The target is the starvation lipoprotein Slp from Lysobacter.

Target sequence: MDVRGLVSVVCALGLASCASGGPSPSHTDAVAPITASWVADPLRGDFDPITPGEAADTDRLGATVRWGGGIDRVVFQDGRSCFTMRAARLTPSGRPDWTRESNNERFVACRAGFYDALRFAPFREVTFVGRIDGHTQLDGERVATIEARVVYLFSDCLDIDAATDPQCAYGPVEPGAPPGDP

Starting minibinder sequence: NLADLDFERITDEELYQEVEKVLNENPEIKTTRDVLDYLFQLKYEHGLTSRQLRALYDTMMQILDERRRQ

The two are predicted to dock like this:
Amino acid sequence: MDVRGLVSVVCALGLASCASGGPSPSHTDAVAPITASWVADPLRGDFDPITPGEAADTDRLGATVRWGGGIDRVVFQDGRSCFTMRAARLTPSGRPDWTRESNNERFVACRAGFYDALRFAPFREVTFVGRIDGHTQLDGERVATIEARVVYLFSDCLDIDAATDPQCAYGPVEPGAPPGDP
Amino acid sequence: NLADLDFERITDEELYQEVEKVLNENPEIKTTRDVLDYLFQLKYEHGLTSRQLRALYDTMMQILDERRRQ
Repeated sequence: MDVRGLVSVVCALGLASCASGGPSPSHTDAVAPITASWVADPLRGDFDPITPGEAADTDRLGATVRWGGGIDRVVFQDGRSCFTMRAARLTPSGRPDWTRESNNERFVACRAGFYDALRFAPFREVTFVGRIDGHTQLDGERVATIEARVVYLFSDCLDIDAATDPQCAYGPVEPGAPPGDP
Repeated sequence: NLADLDFERITDEELYQEVEKVLNENPEIKTTRDVLDYLFQLKYEHGLTSRQLRALYDTMMQILDERRRQ
């Protein structure tokens, strides 16, 4: 469209800087959205090694963990999505590894926002990064809860044509708007 | 065993019958947790895909819901 306004704005900024009386101390120092290599791999980091089973028996509030496995269910209530999970051991990259899991340890991971239970269906594989924020009871079993900041969905497919199938999509998933209907 | 089913060829009626047989043989499977415990054990012991497990899950839940509505 028209770019003449952009040139005028640049000249105006140059003149405003001569005031010198009001520097913007943190404007250019604000946390840049493009910082740090951690953005490139959301499952990389230094995590507390505590397992879901161990956390169920202790108060490790605030510990940052990476836990994953298969979905029992996802419930959306009061603006939050909560995943009831069956834990698996993880590969170094954070993928669930069912060849080494011998117990059905459970945990709950919650995040503000909407995750669609049709997409996050039972047995889909997910890994979370988050903080232990408490405990809850699942059918009389005490389990740890985490407040998740990363929800990483793994592909449900083995086929080469998988790239176009939504069930084959994988990666970090941001929460969506609720379906919006009464 | 449900892990031995031919999921590519089985009809919906045959799947229903096989799952119903397992539920009859395992009357302790009554709640969603019981169903998930059973099916996750199959996942640990066999190479079933998540899609195959969901098909079994949906069928088990259908049968259990039908029994409770009577």

All structures and outcomes here are computed, with each verdict resting on a score for the predicted interface and none on a measurement.

## Step 1: Arg33Lys

Arg33Lys, in the binder's second helix, is far superior to the starting design by the score. The arginine forms a salt bridge with target Asp139 but lies near the like-charged target Arg106. Lysine still touches Asp139 and remains near Arg106, while the salt bridge disappears, as does a hydrogen bond from binder Tyr44 to target Asn104. These contacts do not explain the gain. The variant becomes the baseline, the best design so far, on which further swaps are made.

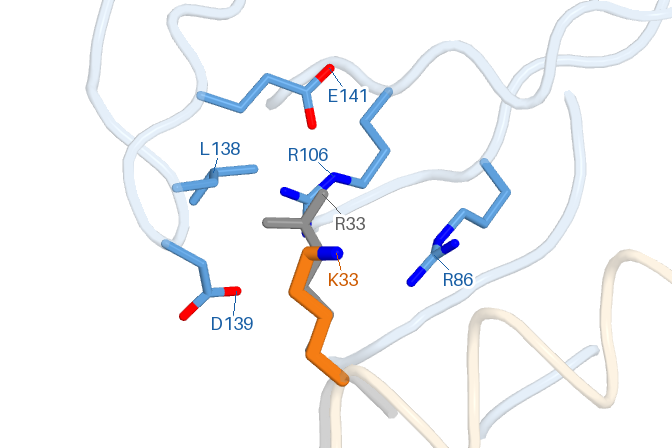
Arg33Lys, with the old side chain in gray, the new one in orange and target residues, including Arg106 and Asp139, in blue. In every panel, a dashed line is a polar contact in that particular model; the description keeps to bonds found in a majority of the models.

## Step 2: Asp37Leu

By the score, Asp37Leu in the second helix is far inferior to the baseline. Aspartate pairs with target Arg86, whereas leucine only grazes target Trp98 and Ser102. The binder shifts, and its Lys33, Leu36 and Phe40 part from target Asp139, Asp72 and Arg86, respectively, although other contacts form. The salt bridge probably helps hold the helix in position, and Asp37 stays.

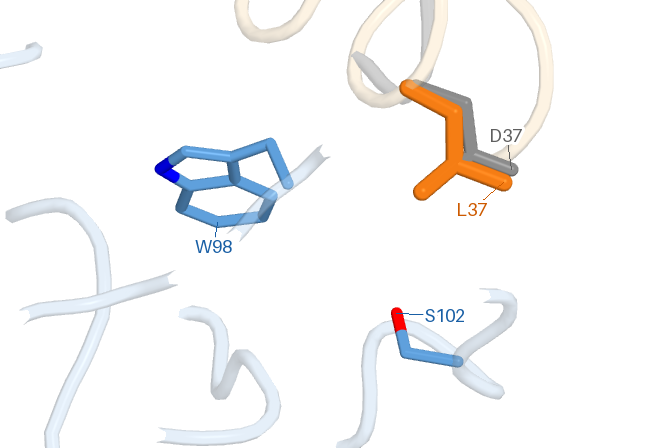
Asp37Leu near target Trp98 and Ser102, with the old binder laid onto the new pose.

## Step 3: Ser50Trp

In the binder's third helix, Ser50Trp proves inferior by the score. Serine touches target Phe123 and hydrogen-bonds to its backbone. Tryptophan gives up that bond and spreads across target Phe123, Arg124 and Asp156, while binder Arg54 loses its hydrogen bond to target Pro122 and its salt bridge with Asp156. The bulky indole may displace this neighbor, one helical turn away. The swap is dropped.

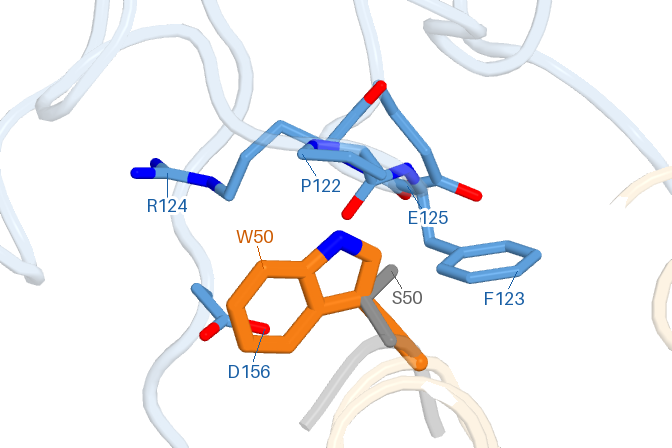
Ser50Trp beside target Phe123, Arg124 and Asp156.

## Step 4: Phe40Glu

The second-helix swap Phe40Glu is far inferior by the score. The phenyl ring lies against target Gly70, Ile71, Arg86, Trp98 and Phe123. Glutamate keeps only Arg86, with which it forms a salt bridge, and binder Tyr44 and Arg51 lose hydrogen bonds to the target backbone. An ion pair apparently cannot replace broad nonpolar packing, so Phe40 is retained.

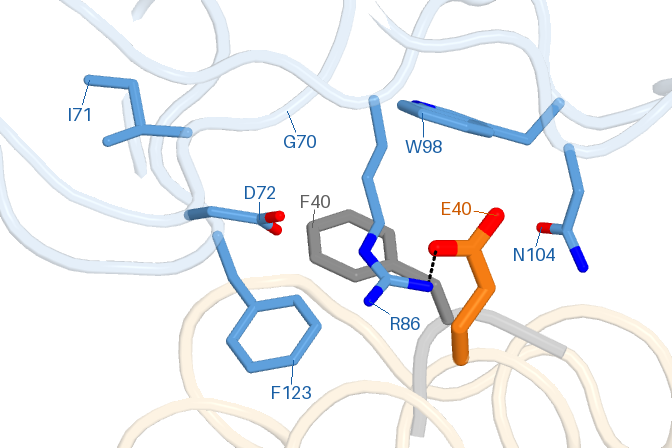
Phe40Glu among target Gly70, Ile71, Arg86, Trp98 and Phe123.

## Step 5: Leu36Tyr and Ser50Met

Together, Leu36Tyr and Ser50Met are far inferior by the score. In the baseline, Leu36 of the second helix rests on target Asp72 and Phe123, and binder Ser50 bonds to the Phe123 backbone. The variant cannot be placed reliably on the target, so there are no new contacts to interpret. Both swaps add bulk, but neither can be blamed alone, and neither is kept.

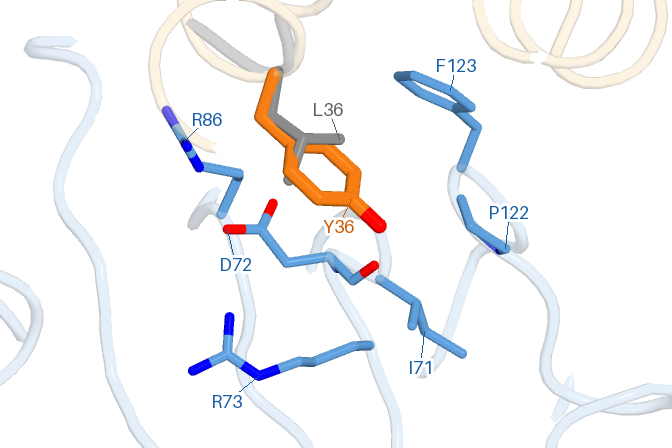
Leu36Tyr near target Asp72 and Phe123, with the variant laid onto the earlier design's pose.

## Step 6: Ser50Pro

The score rates Ser50Pro superior to the baseline. Proline gives up serine's hydrogen bond but stays against target Phe123 and also reaches target Glu125, while binder Arg51 gains contact with target Cys157. The hydrogen bond is evidently dispensable. A compact ring may fit here better than tryptophan does, and proline is often well accommodated near the start of a helix. Pro50 joins Lys33 in the baseline.

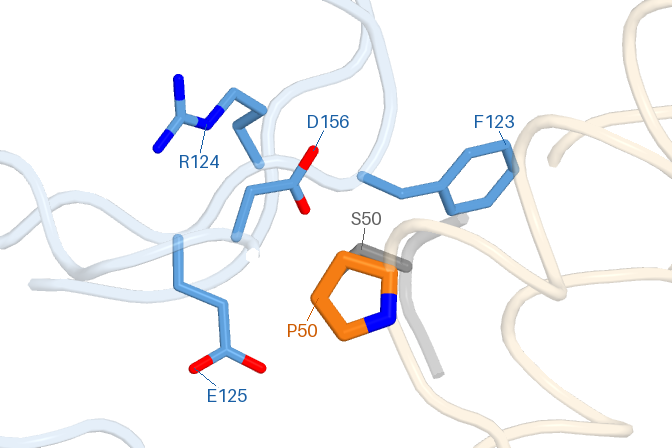
Ser50Pro with target Phe123, Arg124, Glu125 and Asp156.

## Step 7: Phe40Asn and Tyr57Phe

Pairing Phe40Asn with Tyr57Phe gives a design far inferior by the score. Asparagine touches only target Arg86, leaving Gly70, Trp98 and Phe123, and binder Lys43 loses its salt bridge with target Glu125. In the third helix, Phe57 covers target Pro122 and Phe123 as the tyrosine does. The contacts point to position 40 as the likelier cause, though this step does not separate the swaps. Both are discarded.

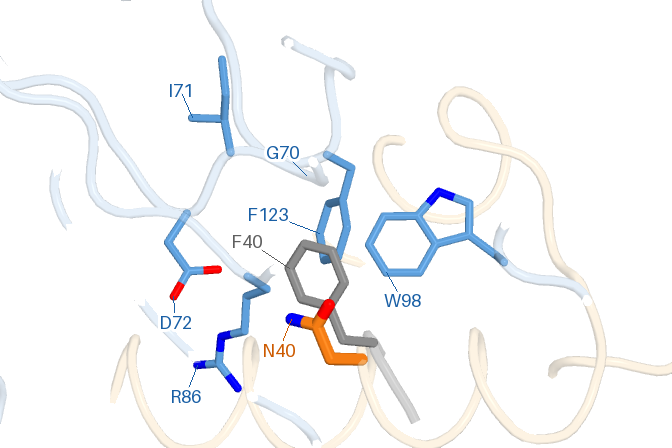
Phe40Asn facing target Gly70, Arg86, Trp98 and Phe123.

## Step 8: Phe40Ile

Phe40Ile is far inferior to the baseline by the score. Isoleucine preserves contact with target Arg86, Trp98 and Phe123 but does not reach Gly70. Hydrophobic character alone therefore seems insufficient: the site probably needs the length and flat face of an aromatic ring, which a short, branched chain lacks. The baseline is unchanged.

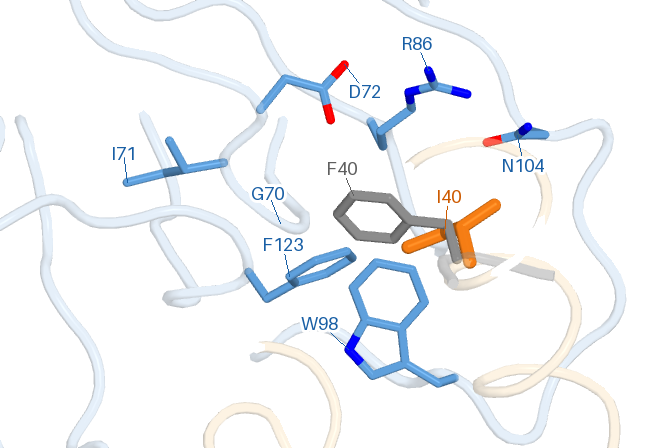
Phe40Ile with target Gly70, Arg86, Trp98 and Phe123.

## Step 9: Leu36Phe

With Leu36Phe, the design is about level with the baseline by the score. Phenylalanine keeps leucine's contacts with target Asp72 and Phe123 and adds Pro122. Elsewhere, binder Lys33 comes against target Arg106, and binder Arg51 leaves target Cys157. There appears to be room for a larger nonpolar group but no net benefit from it, and Leu36 stays.

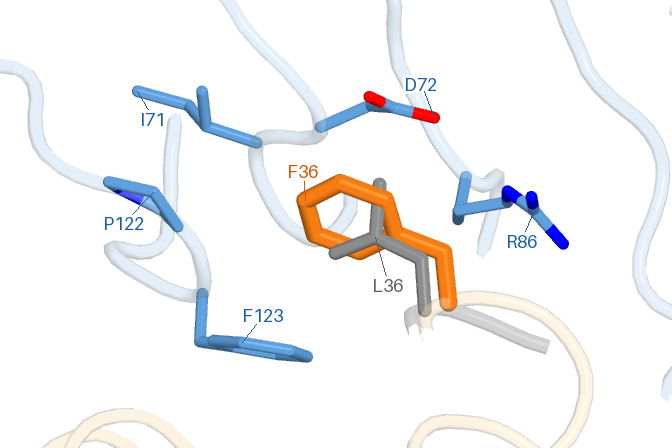
Leu36Phe beside target Asp72, Pro122 and Phe123.

## Step 10: Leu36Val

By the score, Leu36Val is far inferior. Valine still meets target Asp72 but falls short of Phe123, and binder Arg54 loses its hydrogen bond to the backbone of target Pro122. The shorter reach may be compounded by valine's branching at the beta carbon, which suits a helix poorly. The baseline keeps leucine.

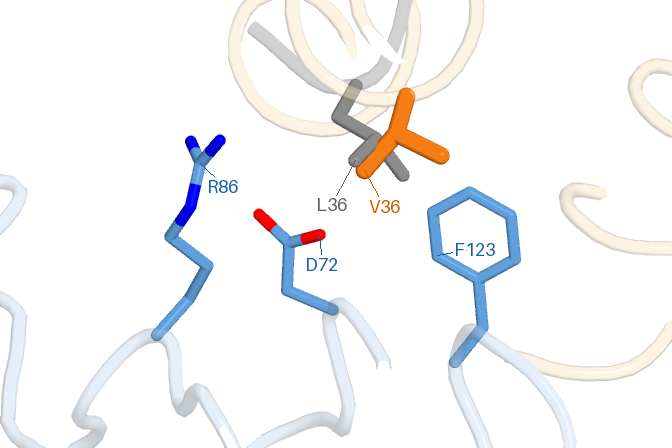
Leu36Val with target Asp72, Arg86 and Phe123.

## Step 11: Arg54Phe

The third-helix swap Arg54Phe comes out far inferior by the score. Arginine touches target Ala121, hydrogen-bonds to the Pro122 backbone and forms a salt bridge with Asp156. Phenylalanine merely rests on Pro122, and binder Arg51 loses its hydrogen bond to Asp156 and its packing against that residue and target Cys157. A rigid, uncharged ring seems ill suited to this polar edge of the site, and it is not adopted.

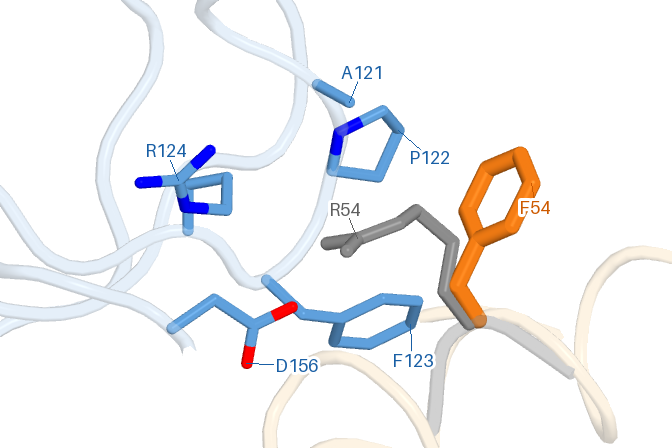
Arg54Phe near target Ala121, Pro122 and Asp156.

## Step 12: Phe40Ala

The score places Phe40Ala as far inferior to the baseline. Where the ring spans target Gly70, Arg86, Trp98 and Phe123, the methyl group only brushes Phe123. Binder Tyr44 also parts from target Ala87 and Ser102, and binder Pro50 from Phe123. This suggests that the ring both fills its own site and helps seat its neighbors. Phe40 remains.

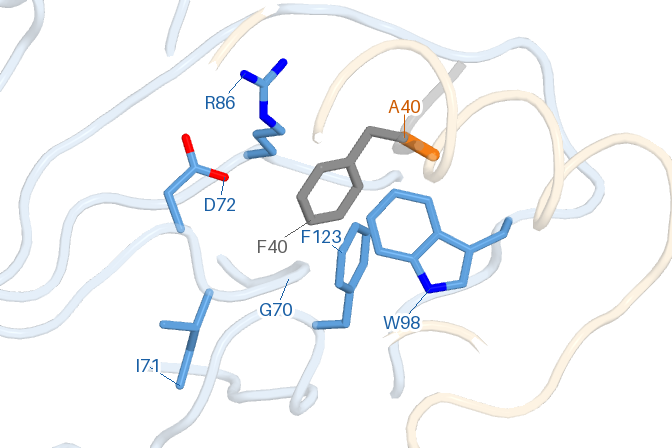
Phe40Ala opposite target Gly70, Arg86, Trp98 and Phe123.

## Step 13: Arg51His and Arg54Lys

Arg51His and Arg54Lys, both in the third helix, are jointly superior by the score. His51 gives up arginine's salt bridges with target Asp156 and Asp165 and its contact with Cys157. It lies against target Asp156 and Gln167, with a backbone hydrogen bond to the former. Lys54 rests on target Pro122 without arginine's hydrogen bond or salt bridge, and binder Pro50 gains contact with target Arg124.

The smaller side chains may let the helix settle more comfortably, but the contacts do not clearly explain the gain, and neither swap can be credited alone. Both enter the baseline.

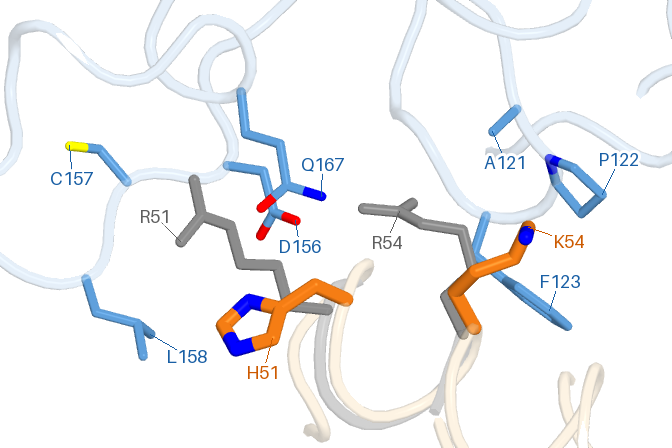
Arg51His and Arg54Lys with target Pro122, Asp156, Cys157 and Gln167.

## Step 14: Phe40Tyr and Tyr57Phe

The combination of Phe40Tyr and Tyr57Phe is roughly equivalent to the baseline by the score. Tyr40 preserves the ring's packing, and its hydroxyl adds hydrogen bonds to the backbone of target Gly70 and Ile71. Phe57 keeps target Phe123 but loses Pro122. The swaps may each be neutral or may offset one another. Tyrosine appears tolerated at position 40, but neither swap is carried forward.

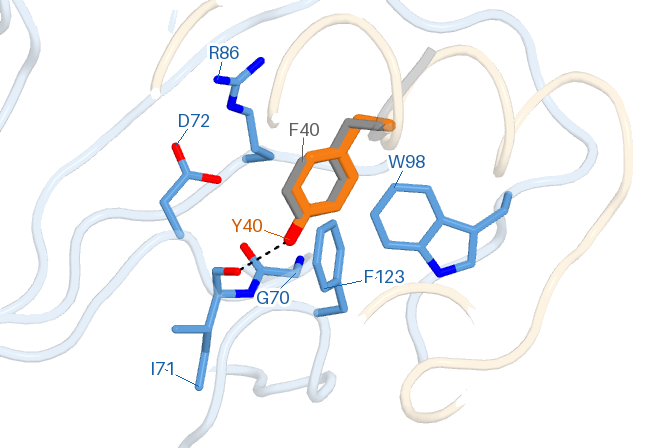
Phe40Tyr among target Gly70, Ile71, Arg86, Trp98 and Phe123.

## Step 15: Lys54His

Lys54His is far inferior by the score. Histidine retains lysine's contact with target Pro122 and adds Phe123, so lost packing does not account for the result. Taken with Arg54Phe, it suggests that this position favors a flexible, positively charged chain over a largely neutral ring. Lys54 stays.

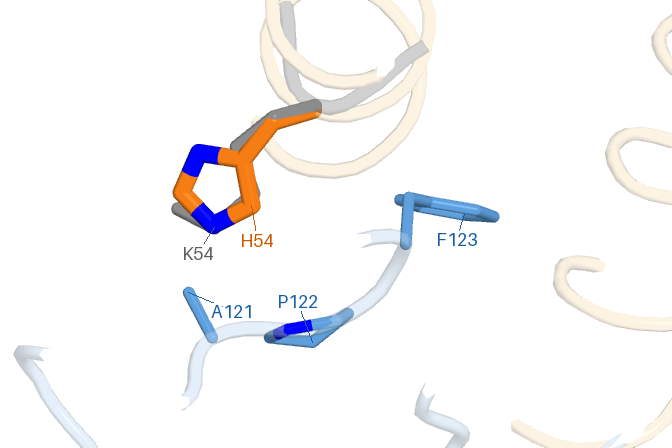
Lys54His beside target Ala121, Pro122 and Phe123.

## Step 16: Leu36Ala

Leu36Ala yields a design inferior to the baseline by the score. Alanine loses target Phe123 and makes only glancing contact with Asp72 and Arg86, while binder Tyr57 comes away from target Pro122. Reaching Phe123 again seems to matter. The penalty is milder than valine's, perhaps because alanine suits a helix better, although the two are compared with different baselines. The swap is not kept.

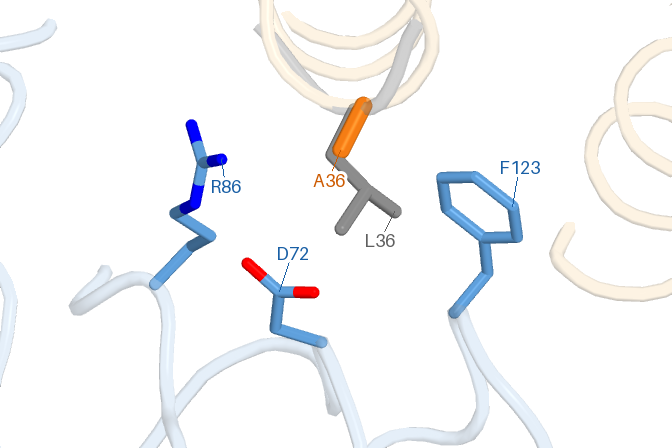
Leu36Ala with target Asp72, Arg86 and Phe123.

## The resulting design and the target's preferences

The best design overall is that of step 13, which carries Arg33Lys, Ser50Pro, Arg51His and Arg54Lys. It is far superior to the start by the score, and its interface is predicted with confidence.

Final sequence: NLADLDFERITDEELYQEVEKVLNENPEIKTTKDVLDYLFQLKYEHGLTPHQLKALYDTMMQILDERRRQ

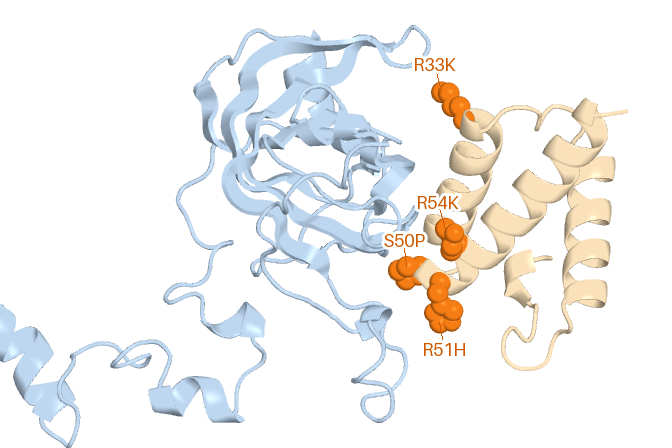
The whole final complex, with the target in pale blue, the binder in pale orange and the side chains that differ from the start as orange spheres.

The predictions favor a binder whose second and third helices surround target Phe123, here with Leu36, Leu39, Phe40, Pro50, Leu53 and Tyr57. Binder position 40 calls for an aromatic ring that also spans target Gly70, Arg86 and Trp98. Position 36 needs a nonpolar side chain long enough to reach Phe123, either leucine or phenylalanine, and position 50 does best with a compact proline.

Around this core, the predictions favor aspartate at binder position 37 to pair with target Arg86, lysine over arginine at 33, and a flexible positive side chain at 54, with Lys54 and His51 the best pairing tried. Binder Lys43 and Tyr44 cover target Trp98, and Lys43 pairs with target Glu125, but like Leu39 and Leu53 they are never varied, so their importance is inferred from contacts alone.

The swaps to avoid are small, aliphatic or acidic residues at 40, shorter side chains at 36, leucine at 37, tryptophan at 50 and rings at 54. Added salt bridges and hydrogen bonds are an unreliable guide to predicted binding on this target, where preserving the packing around Phe123 and the charge pair with Arg86 appears to count for more.